Biochemist: The target is a pseudouridine synthase RsuA/RluA-like domain-containing protein from Prymnesiophyceae.

Target sequence: RALHVDGALLVVDKGAGLLTVPGIGEAKADCLLSRLADAGHPEVGHAAHRLDRDTSGVLALGRTPAAHRSLCVQFQERRASKRYEALVLGWPAEDAGEVDLPIGKVRRPGGAARMRVAAGAAGAEQARPSVSTWRVLERTSLPDSGVGVARVELVPVTGRAHQLRLHMEAIGHPVLGDELHGSDEAAAAAPRLCLHASALTLDHPDGRSGRVTFRSAAPF

Starting nanobody, numbered sequentially along the chain: QVQLQESGGGLVQAGGSLRLSCAASRSLSIFNVMNWYRQPPGMQRELVATIFSNGRIFYADSVKGRFTISRDRARNTVYLQMNSLKPEDTGVYYCNAFRFGDDEDYLEEYWGQGTQVTVSS

Predicted starting complex, target first:
Amino acid sequence: RALHVDGALLVVDKGAGLLTVPGIGEAKADCLLSRLADAGHPEVGHAAHRLDRDTSGVLALGRTPAAHRSLCVQFQERRASKRYEALVLGWPAEDAGEVDLPIGKVRRPGGAARMRVAAGAAGAEQARPSVSTWRVLERTSLPDSGVGVARVELVPVTGRAHQLRLHMEAIGHPVLGDELHGSDEAAAAAPRLCLHASALTLDHPDGRSGRVTFRSAAPF
Amino acid sequence: QVQLQESGGGLVQAGGSLRLSCAASRSLSIFNVMNWYRQPPGMQRELVATIFSNGRIFYADSVKGRFTISRDRARNTVYLQMNSLKPEDTGVYYCNAFRFGDDEDYLEEYWGQGTQVTVSS
């Protein structure tokens, strides 16, 4: 679903459950890139950043090679500003905070790799500094159980895979519906991962339209 | 570690041809996009040609019809065939690529060291 189209820039609202790019070894990949090609945007050659499969929200794409490079460099240099909205289990005691915990990859028995917070660097290969900030927007409760739920704004300062999900779990407030990194209780509390990329601010890749912001309301 | 190494540059008369090679230290399949740039003397680096992982190709207007980008996945190499060369094609030619970093949501940019192309009149 397109939020914005011009000569250099395509901005879309990615749905949950859709990969941004094809998976490794993918023989038939339903992903955002392939759907864009089918929907009349074959000029989009590749993504400049990605969201998790189950994360929804704003995603920017370059329509020319120059625009694509501009976007890639902006994300690499942290000149693009991303904001997310999530529902998390429980009420954080503070209204806002920072999570500064390294994240690495762990290969499990049976061959599958998984991202994990590397507490003290033990057990996680290639752990790297990872920082997220969070701020409580609203505290509510689940209607049936009365268990606390908080709506939070999340800002990933770094861009590690699954970073926001891992960081919120690490501070005891897993994202609702997270079947991979959350508790059984959090996973069962919602029918989807309640994580949404709600705003993206970047320098327009045309080099003359200045700094622009694109928004999408969380669907949960 | 990803490394890109250009070769094939040199001195050539106007109207001649050269083929540049960019050898990657990793499979070409890891790259989202590979580009050729050039930097003419005293000027900024400019895009020459692009090949995306899905095979889509773009050329700068100044080289369209004269240059051809291609790849050999078996040799992990991207080529730039340059025909009908002109003195204004003189410059340092750079191989450039992007890939998603290991376990990152953003792409990483890689540059080769460059290879000099000089077209004499």

Structural biologist: Every structure and binding outcome here is a computational prediction, not an experimental measurement.

Biochemist: The binder's Phe52, in CDR2, rests against target Gly45, His46, Pro65 and His68, while Asp102, in CDR3, grazes target Arg128 and Arg160. How is predicted binding affected by Phe52→Leu/Asp102→Ser?

Structural biologist: Very negatively, so the starting design remains the incumbent. No reliable binding arrangement emerges. Losing a flat ring against the histidines and proline may matter, as may losing an acid near two arginines.

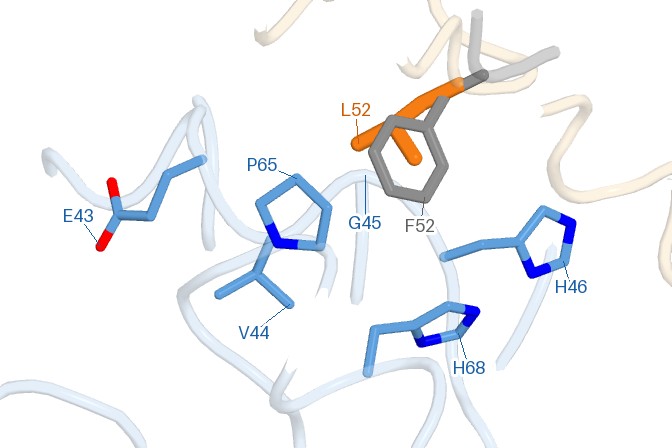
Phe52→Leu near target Gly45, His46, Pro65 and His68, with the old side chain gray, the new one orange and target residues blue. Dashes in these pictures mark polar contacts in a single prediction; the text counts only contacts that most of the models share.

Biochemist: The binder's Glu109, in CDR3, forms a salt bridge with target Arg69, and Asp102 has only those faint arginine contacts. Does Asp102→Ser/Glu109→Lys improve predicted affinity?

Structural biologist: No, it drops steeply, again without a dependable placement. Lysine would plausibly repel Arg69, but both variants so far share Ser102, so that substitution is also a suspect.

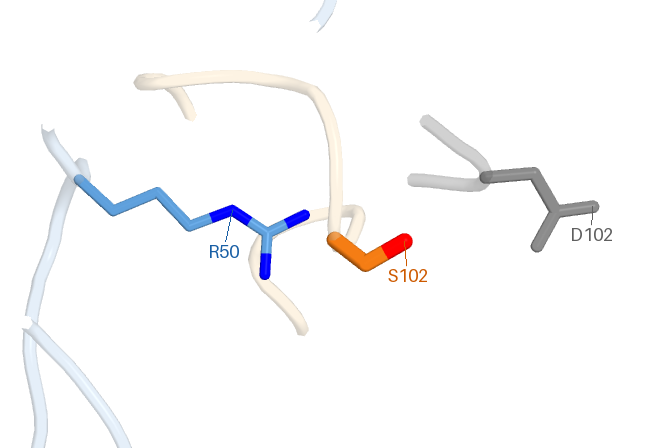
Asp102→Ser near target Arg50, with the variant laid onto the earlier design's pose.

Biochemist: In CDR3, Phe100 touches target Val21, His49 and Arg50. Asp105 makes backbone hydrogen bonds with target Arg50 and Gly159 and a salt bridge with Arg50, but lies near target Asp52. Does Phe100→Trp/Asp105→Val tighten or loosen the modelled complex?

Structural biologist: It tightens it, and this becomes the incumbent. Trp100 spreads along the target loop from His46 to Arg50. Val105 keeps the backbone bonds and lies against Arg50 and Gly159, giving up the salt bridge but removing a like-charge neighbor for Asp52. Broader packing or reduced repulsion could explain the gain.

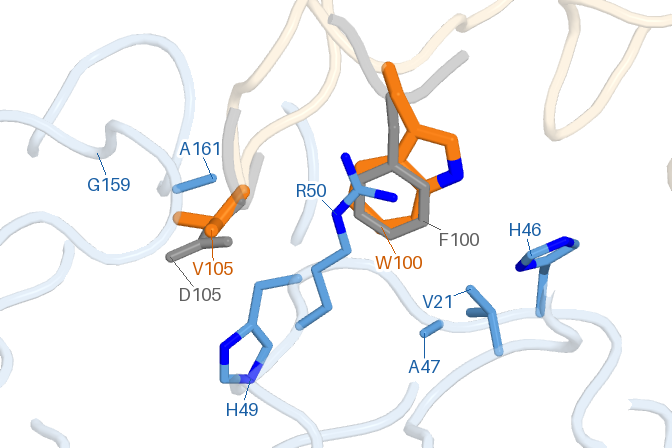
Phe100→Trp/Asp105→Val among target Val21, His46, Ala47, His49, Arg50 and Gly159.

Biochemist: The binder's Asn32, in CDR1, now hydrogen-bonds to target His46, His68 and the Ala47 backbone. Asp102 pairs with target Arg128 and makes a backbone hydrogen bond to Arg160. Does Asn32→Val/Asp102→Glu leave predicted affinity intact?

Structural biologist: It actually increases, and both substitutions are carried forward. Val32 simply leans on His46, so the asparagine's hydrogen bonds appear dispensable, perhaps because they barely repay the cost of shedding water. The longer Glu102 keeps the Arg128 salt bridge and adds packing there. Either could be responsible.

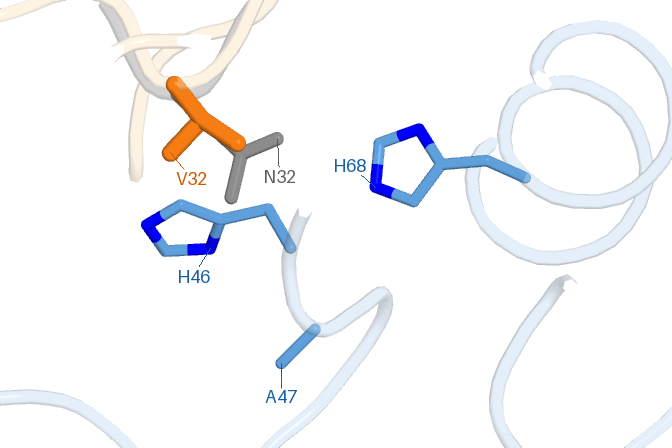
Asn32→Val beside target His46, Ala47 and His68.

Biochemist: Asn54, in CDR2, only brushes target Gly45, while Leu107, in CDR3, nestles against target Ala48 and Cys72. Tighter or looser predicted binding after Asn54→Asp/Leu107→Lys?

Structural biologist: Much looser, so the incumbent stays. Asp54 remains peripheral. Lys107 keeps the leucine's contacts and adds hydrogen bonds to target His46, His68 and the Ala47 backbone. Those may not compensate for burying a charge, though Asp54 could contribute too.

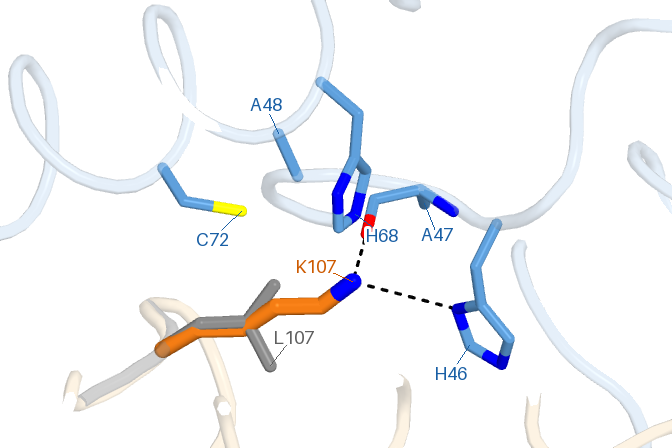
Leu107→Lys among target His46, Ala47, Ala48, His68 and Cys72.

Biochemist: Phe52 still covers target Gly45, His46, Pro65 and His68, and Phe98, in CDR3, lies on the target helix at Arg69, Cys72 and Val73. Is the Phe52→Gln/Phe98→Asp variant predicted to bind worse than the incumbent?

Structural biologist: Yes, far worse, with no trustworthy docking. Two aromatic faces give way to polar groups, which probably strips out much of the hydrophobic contact. Their separate effects are unknown.

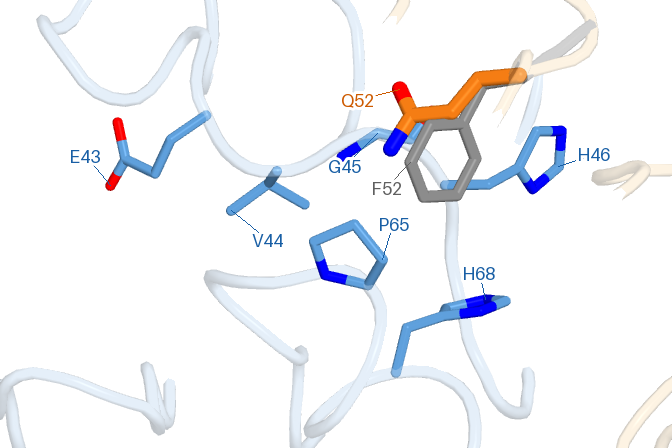
Phe52→Gln near target Gly45, His46, Pro65 and His68, with the variant laid onto the earlier design's pose.

Biochemist: Starting from those same phenylalanine contacts, how is predicted binding affected by Phe52→Tyr alone?

Structural biologist: It isn't, really, and the incumbent keeps phenylalanine. Tyr52 retains target Gly45 and His68 but loses His46 and Pro65. Since the leucine and glutamine variants fare badly, the ring may be what counts, although both carry a second substitution.

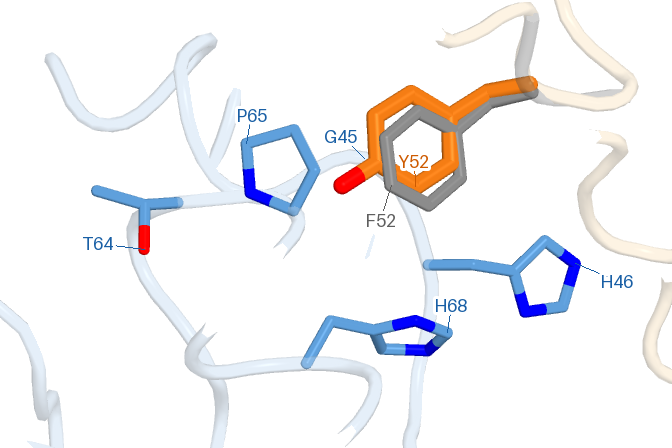
Phe52→Tyr among target Gly45, His46, Thr64, Pro65 and His68.

Biochemist: The binder's Glu108, in CDR3, hardly reaches target Gln76. Does Glu108→Arg raise predicted affinity?

Structural biologist: Yes, it improves, giving a new incumbent. Arg108 makes just as little contact, so its own interactions don't explain the result. Elsewhere in CDR3, Asp103 takes over the target Lys105 salt bridge from Glu104 and touches target Met115, while Glu102 trades its Arg128 salt bridge for a backbone hydrogen bond. The benefit may be indirect, through the loop's shape.

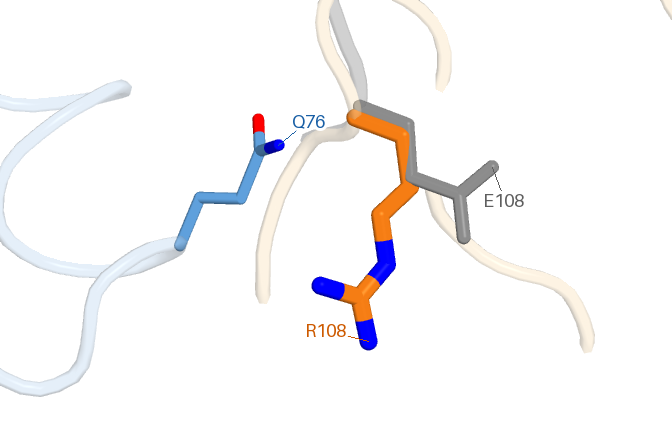
Glu108→Arg near target Gln76.

Biochemist: Phe58, in CDR2, sits on target Pro65, and Leu107 on Ala48 and Cys72. In the model, does Phe58→Trp/Leu107→Pro tighten or loosen the complex?

Structural biologist: It loosens it, and neither is kept. Both new residues touch the same partners as before, so these contacts offer little explanation. Proline may constrain CDR3 awkwardly, or tryptophan may be too bulky.

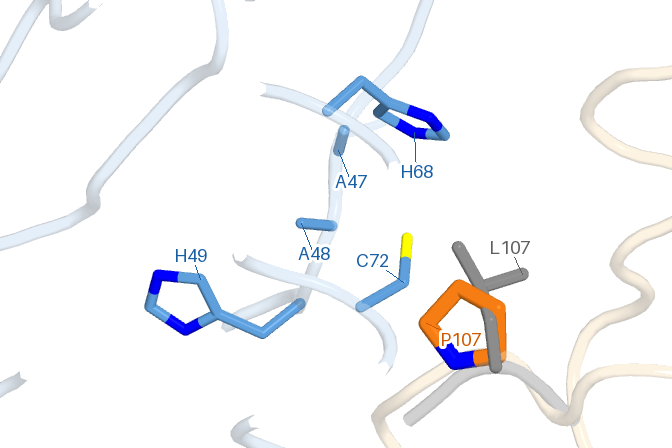
Leu107→Pro near target Ala47, Ala48, His49, His68 and Cys72.

Biochemist: Besides touching target Lys105 and Met115, the binder's Asp103 makes a backbone hydrogen bond with Ala161. Leu107 still meets Ala48 and Cys72. Does computed affinity survive Asp103→Gly/Leu107→Gly?

Structural biologist: No, it drops, and the incumbent stands. Gly103 keeps only the backbone bond, although Glu102 picks up target Lys105. Gly107 scarcely reaches target Ala48 and Gln76. Lost packing and a more flexible loop are both plausible costs.

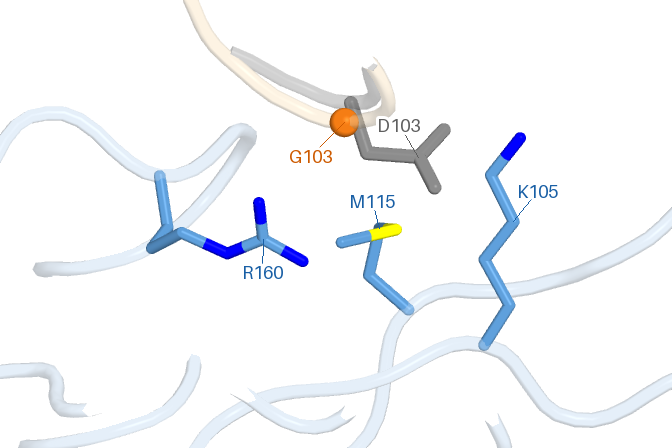
Asp103→Gly near target Lys105, Met115 and Arg160.

Biochemist: Val32 rests on target His46, and Tyr106, in CDR3, fits among target His49, Phe75, Lys82 and Gly159. Is modelled binding tighter or looser after Val32→Thr/Tyr106→Thr?

Structural biologist: Considerably looser, so both are dropped. Thr32 preserves the His46 contact, whereas Thr106 reaches only Phe75. That points to the loss of the large ring, without clearing position 32.

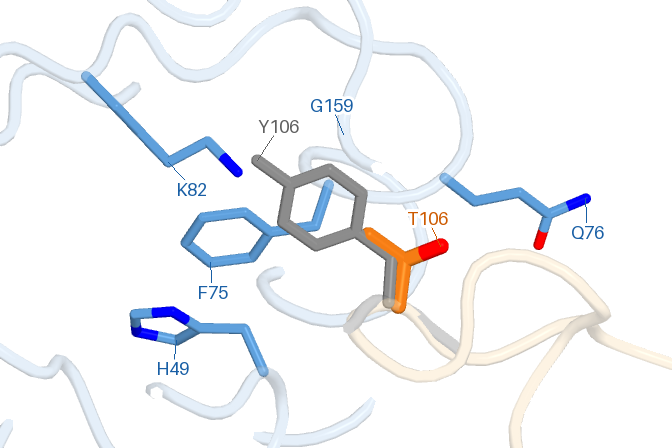
Tyr106→Thr among target His49, Phe75, Gln76, Lys82 and Gly159.

Biochemist: Asp103 pairs with target Lys105, and Glu109 has its Arg69 salt bridge plus a backbone hydrogen bond to target Gln76. Is Asp103→Val/Glu109→Asn predicted to bind worse than the incumbent?

Structural biologist: Yes, by a wide margin. Val103 keeps the Ala161 bond and touches target Met115 and Arg128, but Asn109 only skims Arg69 and Gln76. Glu102 again takes up Lys105, while no acid replaces Glu109 at Arg69, which may be the costlier loss.

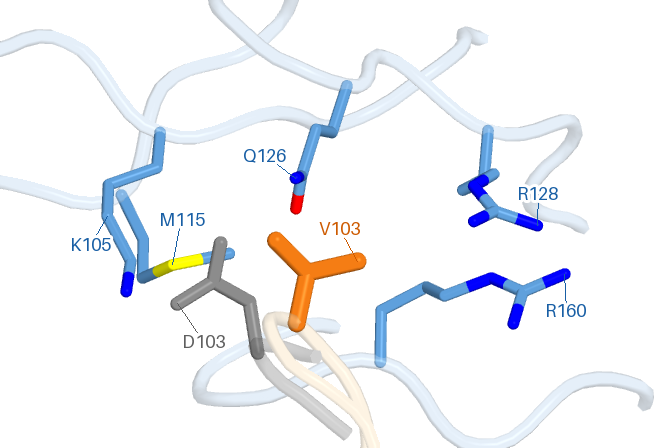
Asp103→Val among target Lys105, Met115, Gln126, Arg128 and Arg160.

Biochemist: Glu102 makes backbone hydrogen bonds to target Arg128 and Arg160, and Glu109 holds Arg69 and Gln76. What does Glu102→Gly/Glu109→Val do to predicted binding?

Structural biologist: It weakens it greatly, leaving the incumbent in place. Gly102 bonds through the backbone to target Arg50 instead, and Val109 has just a trace of contact with Gln76. Every variant removing the acid at 109 fares very poorly, suggesting that the Arg69 bridge matters, but each also removes another acid.

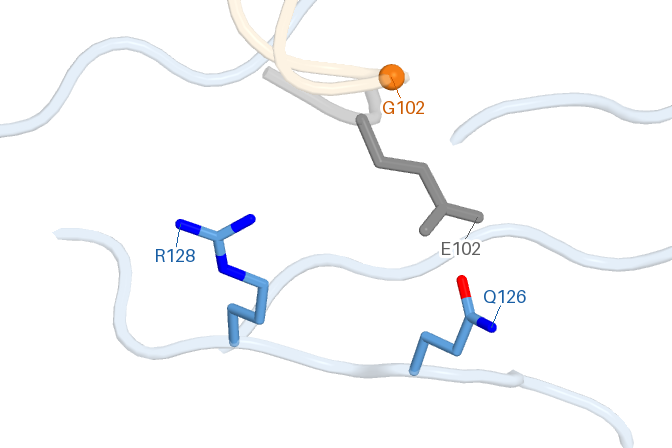
Glu102→Gly near target Gln126 and Arg128.

Biochemist: Leu107 occupies the space by target Ala48 and Cys72. Does Leu107→Phe on its own improve predicted affinity?

Structural biologist: No, it falls sharply. Phe107 keeps both contacts and adds target Ala47, which the binder's Trp100 loses. The rigid ring may be crowding its neighbor. Together with the lysine, proline and glycine variants, this suggests a site that suits leucine's particular size and shape.

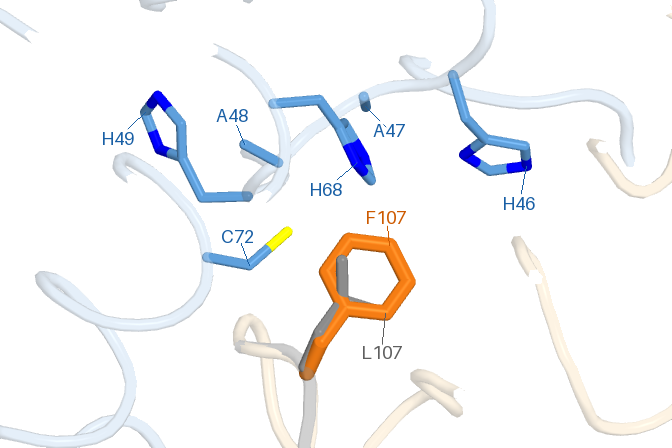
Leu107→Phe among target His46, Ala47, Ala48, His49, His68 and Cys72.

Biochemist: Tyr106 lies between target His49, Phe75, Lys82 and Gly159. Does Tyr106→Arg tighten or loosen the computed complex?

Structural biologist: It loosens it severely, and no convincing pose remains. Arginine would replace an aromatic ring with a positive charge near Lys82. As with threonine, the likely problem is losing tyrosine's fit, and here no second substitution clouds the result.

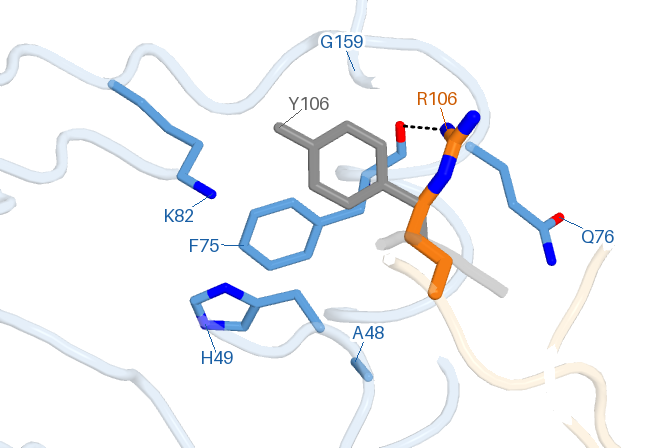
Tyr106→Arg near target Ala48, His49, Phe75, Gln76, Lys82 and Gly159.

Biochemist: Which design comes out best overall?

Structural biologist: The one carrying Asn32→Val/Phe100→Trp/Asp102→Glu/Asp105→Val/Glu108→Arg. It is predicted to bind far better than the start, with a confidently modelled interface.

Its sequence is: QVQLQESGGGLVQAGGSLRLSCAASRSLSIFVVMNWYRQPPGMQRELVATIFSNGRIFYADSVKGRFTISRDRARNTVYLQMNSLKPEDTGVYYCNAFRWGEDEVYLREYWGQGTQVTVSS

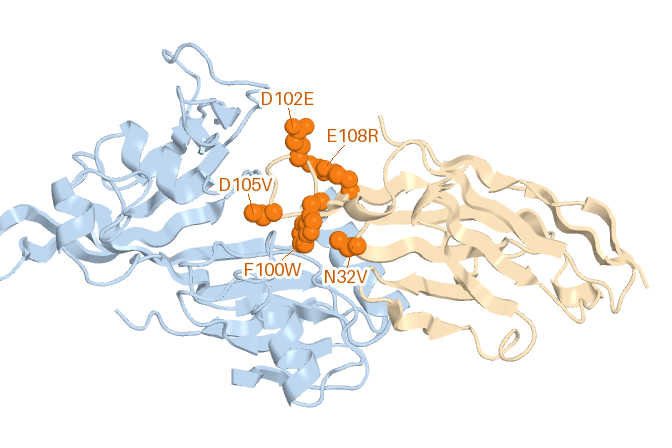
The whole final complex, with the target pale blue, the binder pale orange and side chains that differ from the start as orange spheres.

Biochemist: So what does this target want from a binder?

Structural biologist: The predictions favor a CDR3 that combines close packing with well-placed acids. The clearest side-chain preferences are tyrosine at binder position 106, beside target His49 and Phe75, and leucine at 107, against Ala48 and Cys72. Arginine at 108 is also favored, for unclear reasons.

On the evidence of paired substitutions, the model likes tryptophan at 100 along the target's His46 to Arg50 loop, phenylalanine at 98 on its helix, and valine at 32 and 105, with the backbone at 105 bonded to Arg50 and Gly159. Position 52 accepts phenylalanine or tyrosine, and binder Leu47, Thr50 and Phe58 help it surround target Pro65. Acids at 102 to 104 face target Lys105, Arg128 and Arg160, exchanging partners readily, while Glu109 pairs with Arg69.

The predictions argue against removing the rings at 52, 98 and 106, stripping the acids from 102, 103 and 109, or making 107 charged, smaller or aromatic. Extra contacts alone do not assure better predicted binding.